# Reshaping a minibinder against a DUF2591 domain-containing protein

The binder covers a surface of strands and loops on a DUF2591 domain-containing protein, where methionines and prolines lie among polar and acidic side chains. The binder is a helical, 65-residue miniprotein.

Target sequence: MSTVEMKTADLIGPALDWAVAVIEGYDLMKHPFRRAFIPNFGYCDYSPSTNWNFGGPLIEKYKLDIGAPMENIPGQWNANTEWGHPMGTPGPTALIAACRAIVREWLGEIVSVPAELISMGGTE

Starting binder sequence: MTFEELRRALAASVSPEEATPEEIDEIVAEFLEALPDVPPQPTDPADILRLFARFARRVIKRLRR

Here is the predicted structure of the unmutated complex.
Amino acid sequence: MSTVEMKTADLIGPALDWAVAVIEGYDLMKHPFRRAFIPNFGYCDYSPSTNWNFGGPLIEKYKLDIGAPMENIPGQWNANTEWGHPMGTPGPTALIAACRAIVREWLGEIVSVPAELISMGGTE
Amino acid sequence: MTFEELRRALAASVSPEEATPEEIDEIVAEFLEALPDVPPQPTDPADILRLFARFARRVIKRLRR
């Protein structure tokens, strides 16, 4: 499996979901891609960065501090972990910021992402 | 925004139990060190103050653990 190094701050879509899944102990690279057995949800697509059913519990679990966009900086949500730098982690949505903050805390500023997941997602 | 402007703003909004004068100085210094790396860079003083308020709240929360 080939990988591509990406900045955690640039992770989005399937790559971001995969990075969160690694932290949570789910293997999304099995057939079909992006699916795993998720407690209380069964076998399904795991998409915490776009689905509140998966992302919301992570906010609670990791005690994330979520900030809405400021008036003159629209579209920039912010999330911080308990031990993260107080400037926080930006994202275009609350869930993306939250997932990036978790990934930054547990996997660092750079993540090696399966190349297959890069071609599946867009950039923001 | 200057160090002293940010110090005064924070000192006016917190009690000594929430943050000591020395802790306030450290919070202001850390914020000013981190501010140049924020994308996008705020230029409006009101946005800088809002960023500072959020930053300071997160630091104070950690200090009070």

All structures and outcomes here come from computed predictions, not from measurements. Each trial is compared with the template, the best design up to that point, and every change is in the binder.

At the start, binder helix 3 runs from the target's Met70 and Asn72 across to its Glu82 and Trp83. Helix 2 and the following loop also reach target Met87.

## Trial 1: Ala34Trp

Ala34Trp is predicted to weaken binding. The alanine, in helix 2, only grazes target His85 and Met87. A large indole could cover more of them, but the variant cannot be placed reliably on the target, so its contacts are unknown.

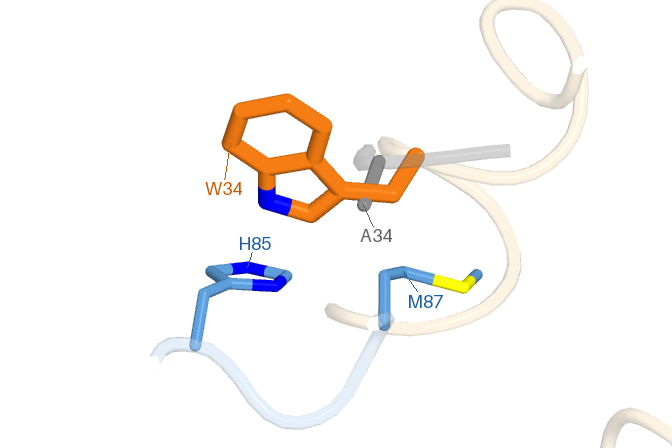
Ala34Trp beside target His85 and Met87, with the old side chain gray, the new one orange and target residues blue. Here and below, any dashes link polar atoms that lie close in one sampled model; the description keeps to bonds found in a majority of the models.

## Trial 2: Glu30Lys + Ala34Glu

Glu30Lys + Ala34Glu is expected to give a weaker binder. Both helix 2 positions originally brush target His85, and Ala34 also skims Met87. A carboxylate may be a poor neighbor for that methionine, but the variant's placement is uncertain and neither change is tested alone.

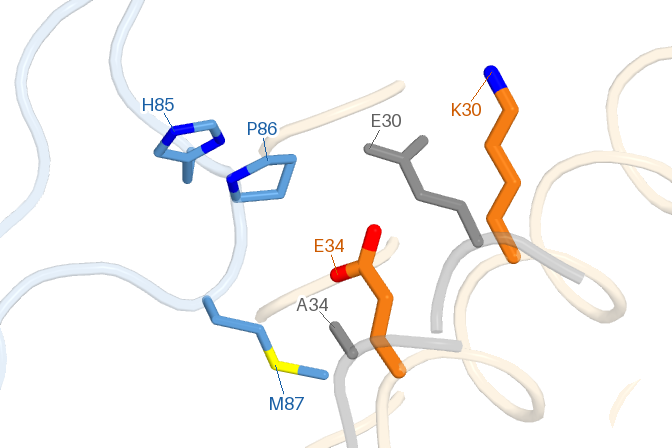
Glu30Lys + Ala34Glu near target His85, Pro86 and Met87.

## Trial 3: Phe31Arg + Arg58Leu

Phe31Arg + Arg58Leu is predicted to destabilize the complex severely. Phe31, in helix 2, rests against target Met87. Arg58, in helix 3, forms a salt bridge with target Asp65 and hydrogen bonds to Asn78 and the backbones of Asp65 and Pro86. No dependable binding geometry emerges, plausibly because leucine cannot make these bonds and arginine brings charge to a nonpolar contact.

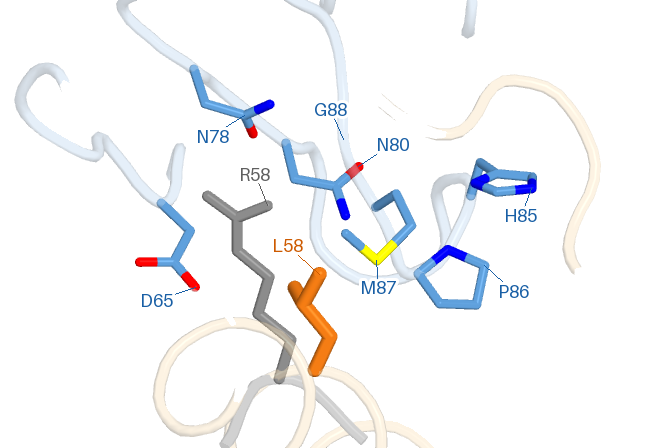
Arg58Leu among target Asp65, Asn78, Asn80 and Pro86.

## Trial 4: Asp47Tyr

With Asp47Tyr, the design is predicted to bind more weakly. Asp47, early in helix 3, sits against target Asn72 and hydrogen bonds to it. The variant's position is unresolved, but a long aromatic side chain probably cannot reproduce that close polar contact.

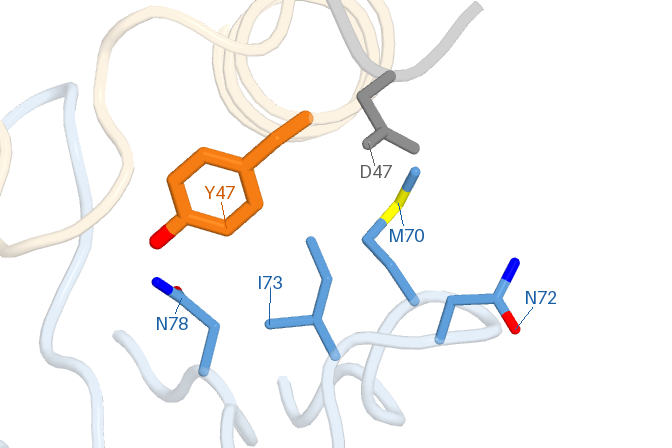
Asp47Tyr near target Met70, Asn72 and Ile73.

## Trial 5: Arg50Leu + Arg54Thr + Phe55Met

Arg50Leu + Arg54Thr + Phe55Met is expected to make a much weaker binder. Along the template's helix 3, Arg50 touches target Met70 and pairs with Glu71, Arg54 leans on Asn78, and Phe55 covers Pro86 and Met87. The variant gives up positive charge and an aromatic ring together. Without a trustworthy model of its complex, the losses cannot be separated.

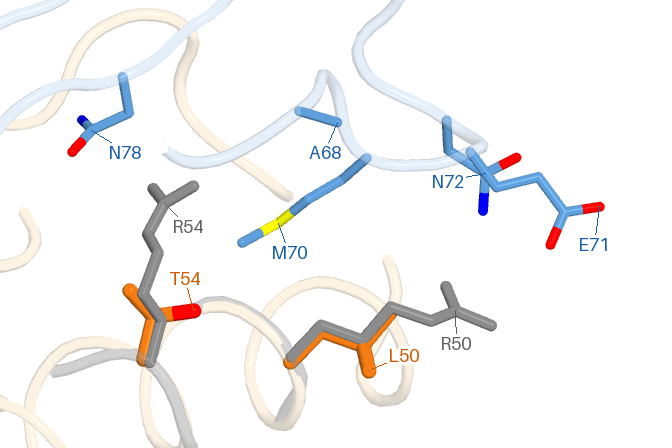
Arg50Leu + Arg54Thr, overlaid on the template's pose, near target Met70, Glu71 and Asn78.

## Trial 6: Pro40Phe + Arg50Asp

Pro40Phe + Arg50Asp is predicted to bind more tightly, and it becomes the template. In the loop before helix 3, Pro40 touches target Ile73, whereas Phe40 lies against Gln76. Asp50 keeps the contact with target Met70 but gives up the salt bridge to Glu71. Hydrogen bonds from binder Asp44 to target Asn72 and from binder Arg58 to the target Asp65 backbone also disappear.

The phenyl ring may bury more surface, but the contacts do not clearly explain the gain, and neither change can take sole credit.

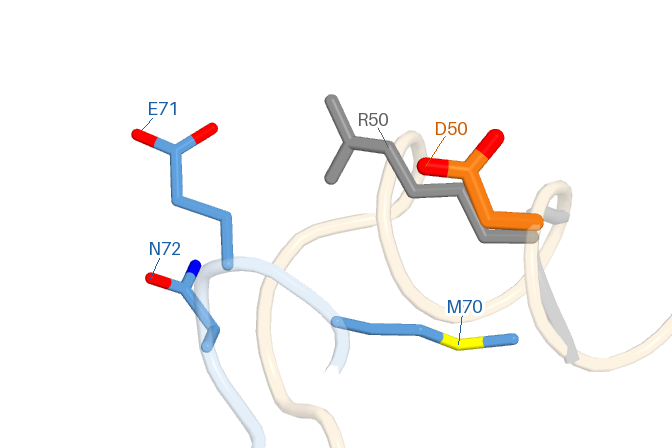
Arg50Asp beside target Met70, Glu71 and Asn72.

## Trial 7: Ser13Met + Ala34Trp + Asp44Ser

Predicted binding is far weaker with Ser13Met + Ala34Trp + Asp44Ser. Position 13, in helix 1, has no lasting target contact before or after. Trp34 makes fuller contact with target His85 and Met87 than alanine does, while Ser44 loses the loop's faint touch on target Asn72. These modest differences do not account for so large a drop.

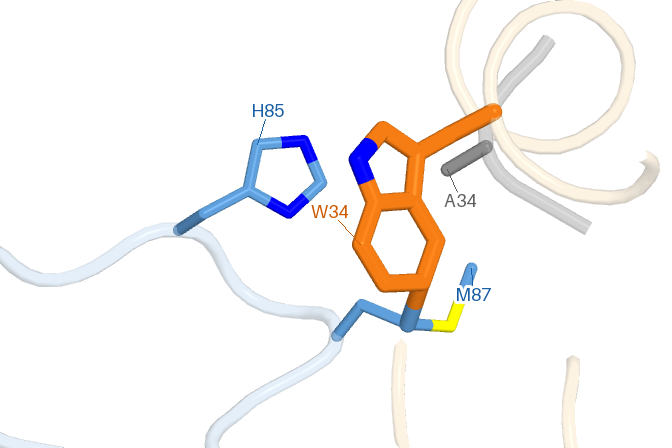
Ala34Trp with target His85 and Met87.

## Trial 8: Leu51Tyr

Leu51Tyr is predicted to destabilize the complex. In helix 3, leucine and tyrosine both contact target Met70 and Met87, and binder Ala34 now settles against Met87 as well. The contacts show no obvious defect. One possibility is that this template leaves the tyrosine too little room to place its hydroxyl usefully.

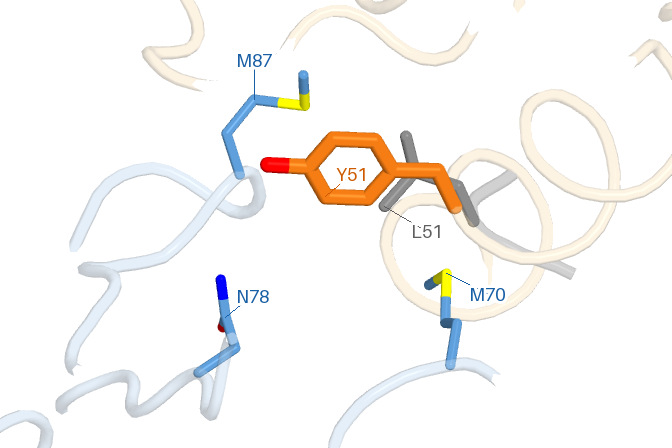
Leu51Tyr near target Met70, Asn78 and Met87.

## Trial 9: Phe40Pro + Asp47Glu + Asp50Arg

Phe40Pro + Asp47Glu + Asp50Arg is expected to be a weaker binder. Pro40 only skims target Gln76, and the longer Glu47 trades the Asn72 hydrogen bond for contact with Met70. Arg50 still touches target Met70 without recovering the Glu71 salt bridge, though binder Arg58 regains its bond to the target Asp65 backbone. Both the reversal of trial 6 and the lost Asn72 bond could contribute.

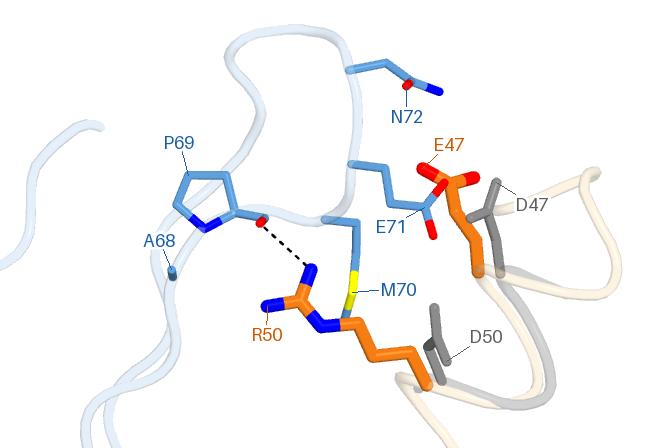
Asp47Glu + Asp50Arg along target Met70, Glu71 and Asn72.

## Trial 10: Ser15Thr + Ala34Trp

The Ser15Thr + Ala34Trp variant is predicted to bind much more weakly. Loop position 15 makes no persistent target contact as either residue. Trp34 lies against target His85 and hydrogen bonds to it, but alanine's light touch on Met87 is gone. These contacts leave the size of the loss unexplained.

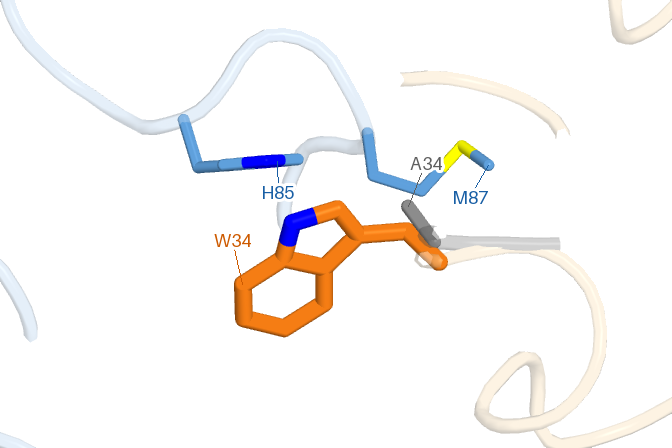
Ala34Trp next to target His85 and Met87.

## Trial 11: Ala34Trp

Ala34Trp alone, now on the trial 6 template, is predicted to destabilize the complex. The indole hydrogen bonds to target His85 and covers both His85 and Met87. However, binder Leu51 loses target Met70, and binder Arg65 loses its salt bridge to target Glu82. This suggests that, in these surroundings, the added bulk shifts helix 3 at a cost that outweighs the local gain.

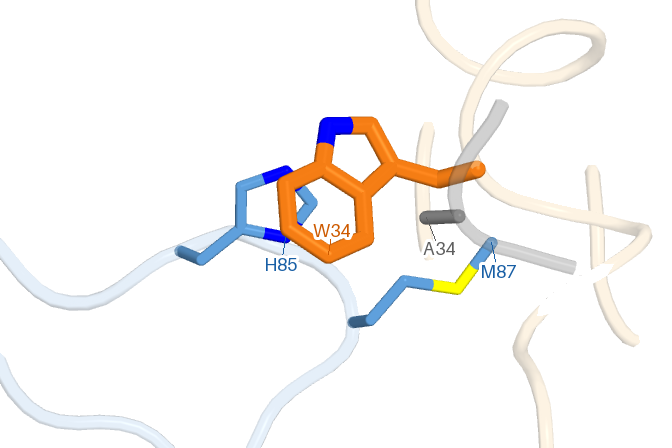
Ala34Trp alongside target His85 and Met87.

## Trial 12: Ala34Trp + Leu51Tyr

A much weaker binder is expected from Ala34Trp + Leu51Tyr. The original Ala34 and Leu51 both border target Met87, as does binder Phe55. Enlarging both may overcrowd this patch, although no reliable arrangement of the complex is available to confirm it.

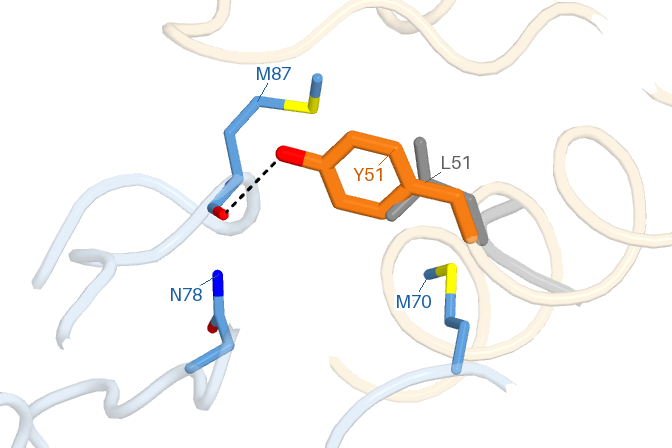
Leu51Tyr with target Met70, Asn78 and Met87.

## Trial 13: Leu51Met + Arg58Ala + Arg65Glu

Leu51Met + Arg58Ala + Arg65Glu is predicted to destabilize the complex greatly. In the template, Leu51 spans target Met70 and Met87, Arg58 bonds to target Asp65, Asn78 and the Pro86 backbone, and the terminal Arg65 pairs with target Glu82. The variant's docking is uncertain. Alanine cannot sustain the Arg58 network, and Glu65 could repel target Glu82, but neither effect is isolated.

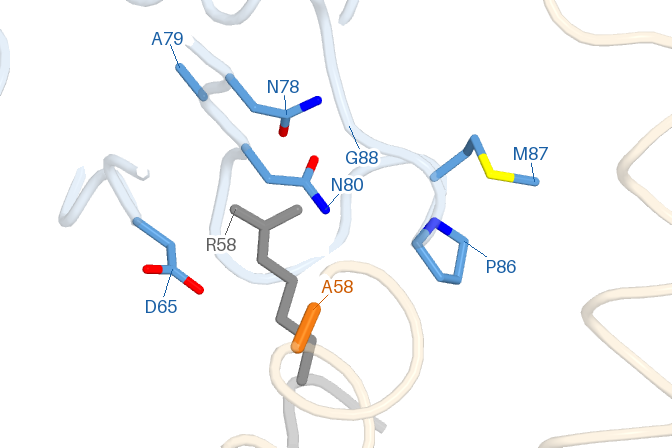
Arg58Ala among target Asp65, Asn78, Asn80 and Pro86.

## Trial 14: Ala34Trp + Leu51Tyr + Phe55Val

Ala34Trp + Leu51Tyr + Phe55Val is predicted to stabilize the complex, and all three changes enter the template. Trp34 spreads over target His85, Pro86 and Met87. Tyr51 keeps both target methionines and adds a hydrogen bond to the Met87 backbone. Val55 retains target Pro86 and Met87 but releases His85. Binder Leu35, Pro42 and Asp44 gain contact with target Met87, Met70 and Asn72 respectively, while binder Arg54 leaves target Asn78.

Only Phe55Val separates this design from trial 12. The smaller valine probably makes room for the tryptophan and tyrosine, which would explain why neither helps while Phe55 is present. Valine is not tested without them.

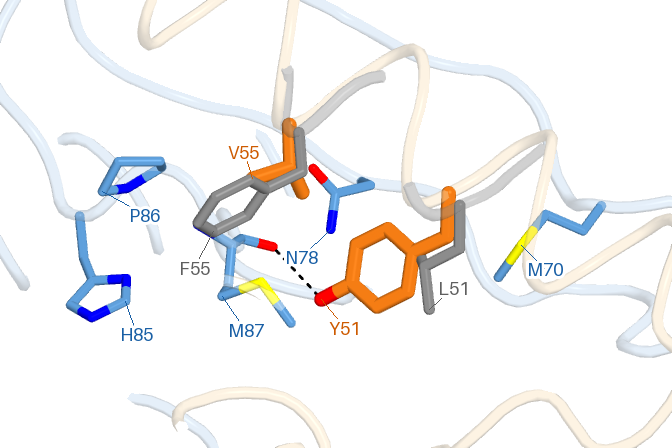
Leu51Tyr + Phe55Val near target Met70, His85, Pro86 and Met87.

## Trial 15: Arg65Met

Arg65Met leaves predicted binding essentially unchanged, so the template keeps arginine. Methionine preserves the contacts with target Glu82 and Trp83 but cannot form the Glu82 salt bridge. That charge pair at the chain's end seems to add little, perhaps because water competes for it.

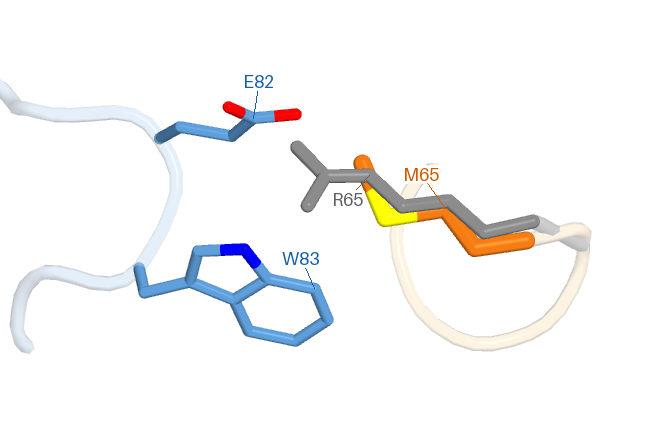
Arg65Met beside target Glu82 and Trp83.

## Trial 16: Val38Ser

With Val38Ser, the binder is predicted to bind more tightly, and the change is kept. Valine, in the loop after helix 2, presses against target Met87, while serine hardly reaches it. Binder Leu35 and Pro42 also lose their target methionine contacts. In exchange, binder Phe40 gains target Met70, Trp77 and Asn78. The smaller, polar residue may let the loop resettle and seat that ring more fully.

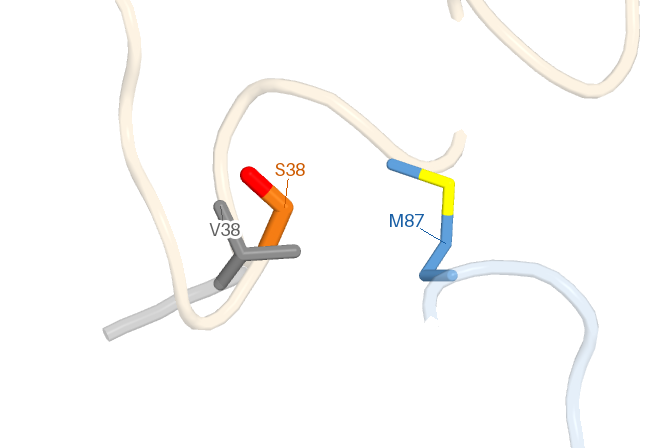
Val38Ser near target Met87.

## What this target wants from a binder

The best design is that of trial 16, carrying Ala34Trp + Val38Ser + Pro40Phe + Arg50Asp + Leu51Tyr + Phe55Val. It is predicted to bind much more tightly than the start, with a confidently modelled interface.

Final binder sequence: MTFEELRRALAASVSPEEATPEEIDEIVAEFLEWLPDSPFQPTDPADILDYFARVARRVIKRLRR

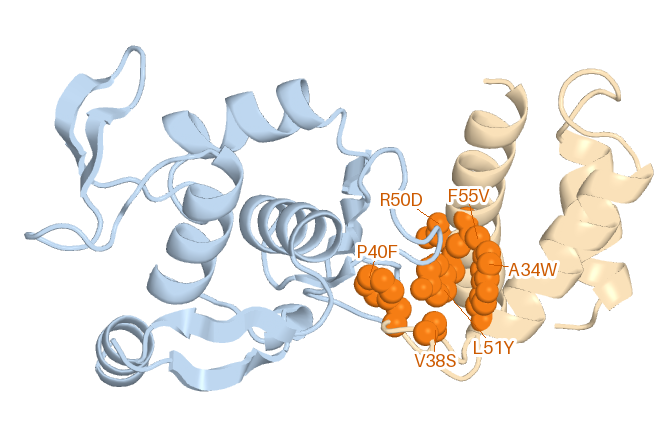
The whole final complex, with the target pale blue, the binder pale orange and side chains that differ from the start as orange spheres.

The predictions favor a closely fitted, largely nonpolar cover over target His85, Pro86 and Met87, supplied by binder Phe31, Trp34, Tyr51, Val55 and Val59. Large aromatics at 34 and 51 are favored together with a small residue at 55. In the loop, they favor a small serine at 38 with Phe40, which reaches target Met70, Gln76, Trp77, Asn78, Thr89 and Pro90.

Polar contacts frame this patch. The predictions favor the short Asp47 at target Asn72, where binder Asp44 also hydrogen bonds. They also support keeping Arg58 against target Asp65, Asn78 and Pro86, although it is only ever replaced alongside other changes. Binder Arg62 bonds to the target backbone at Glu82 and Gly84 but is untested. The salt bridges from binder positions 50 and 65 appear dispensable.

The predictions argue against lengthening residue 47, stripping the arginine from 58, or adding bulk around target Met87 without making room for it.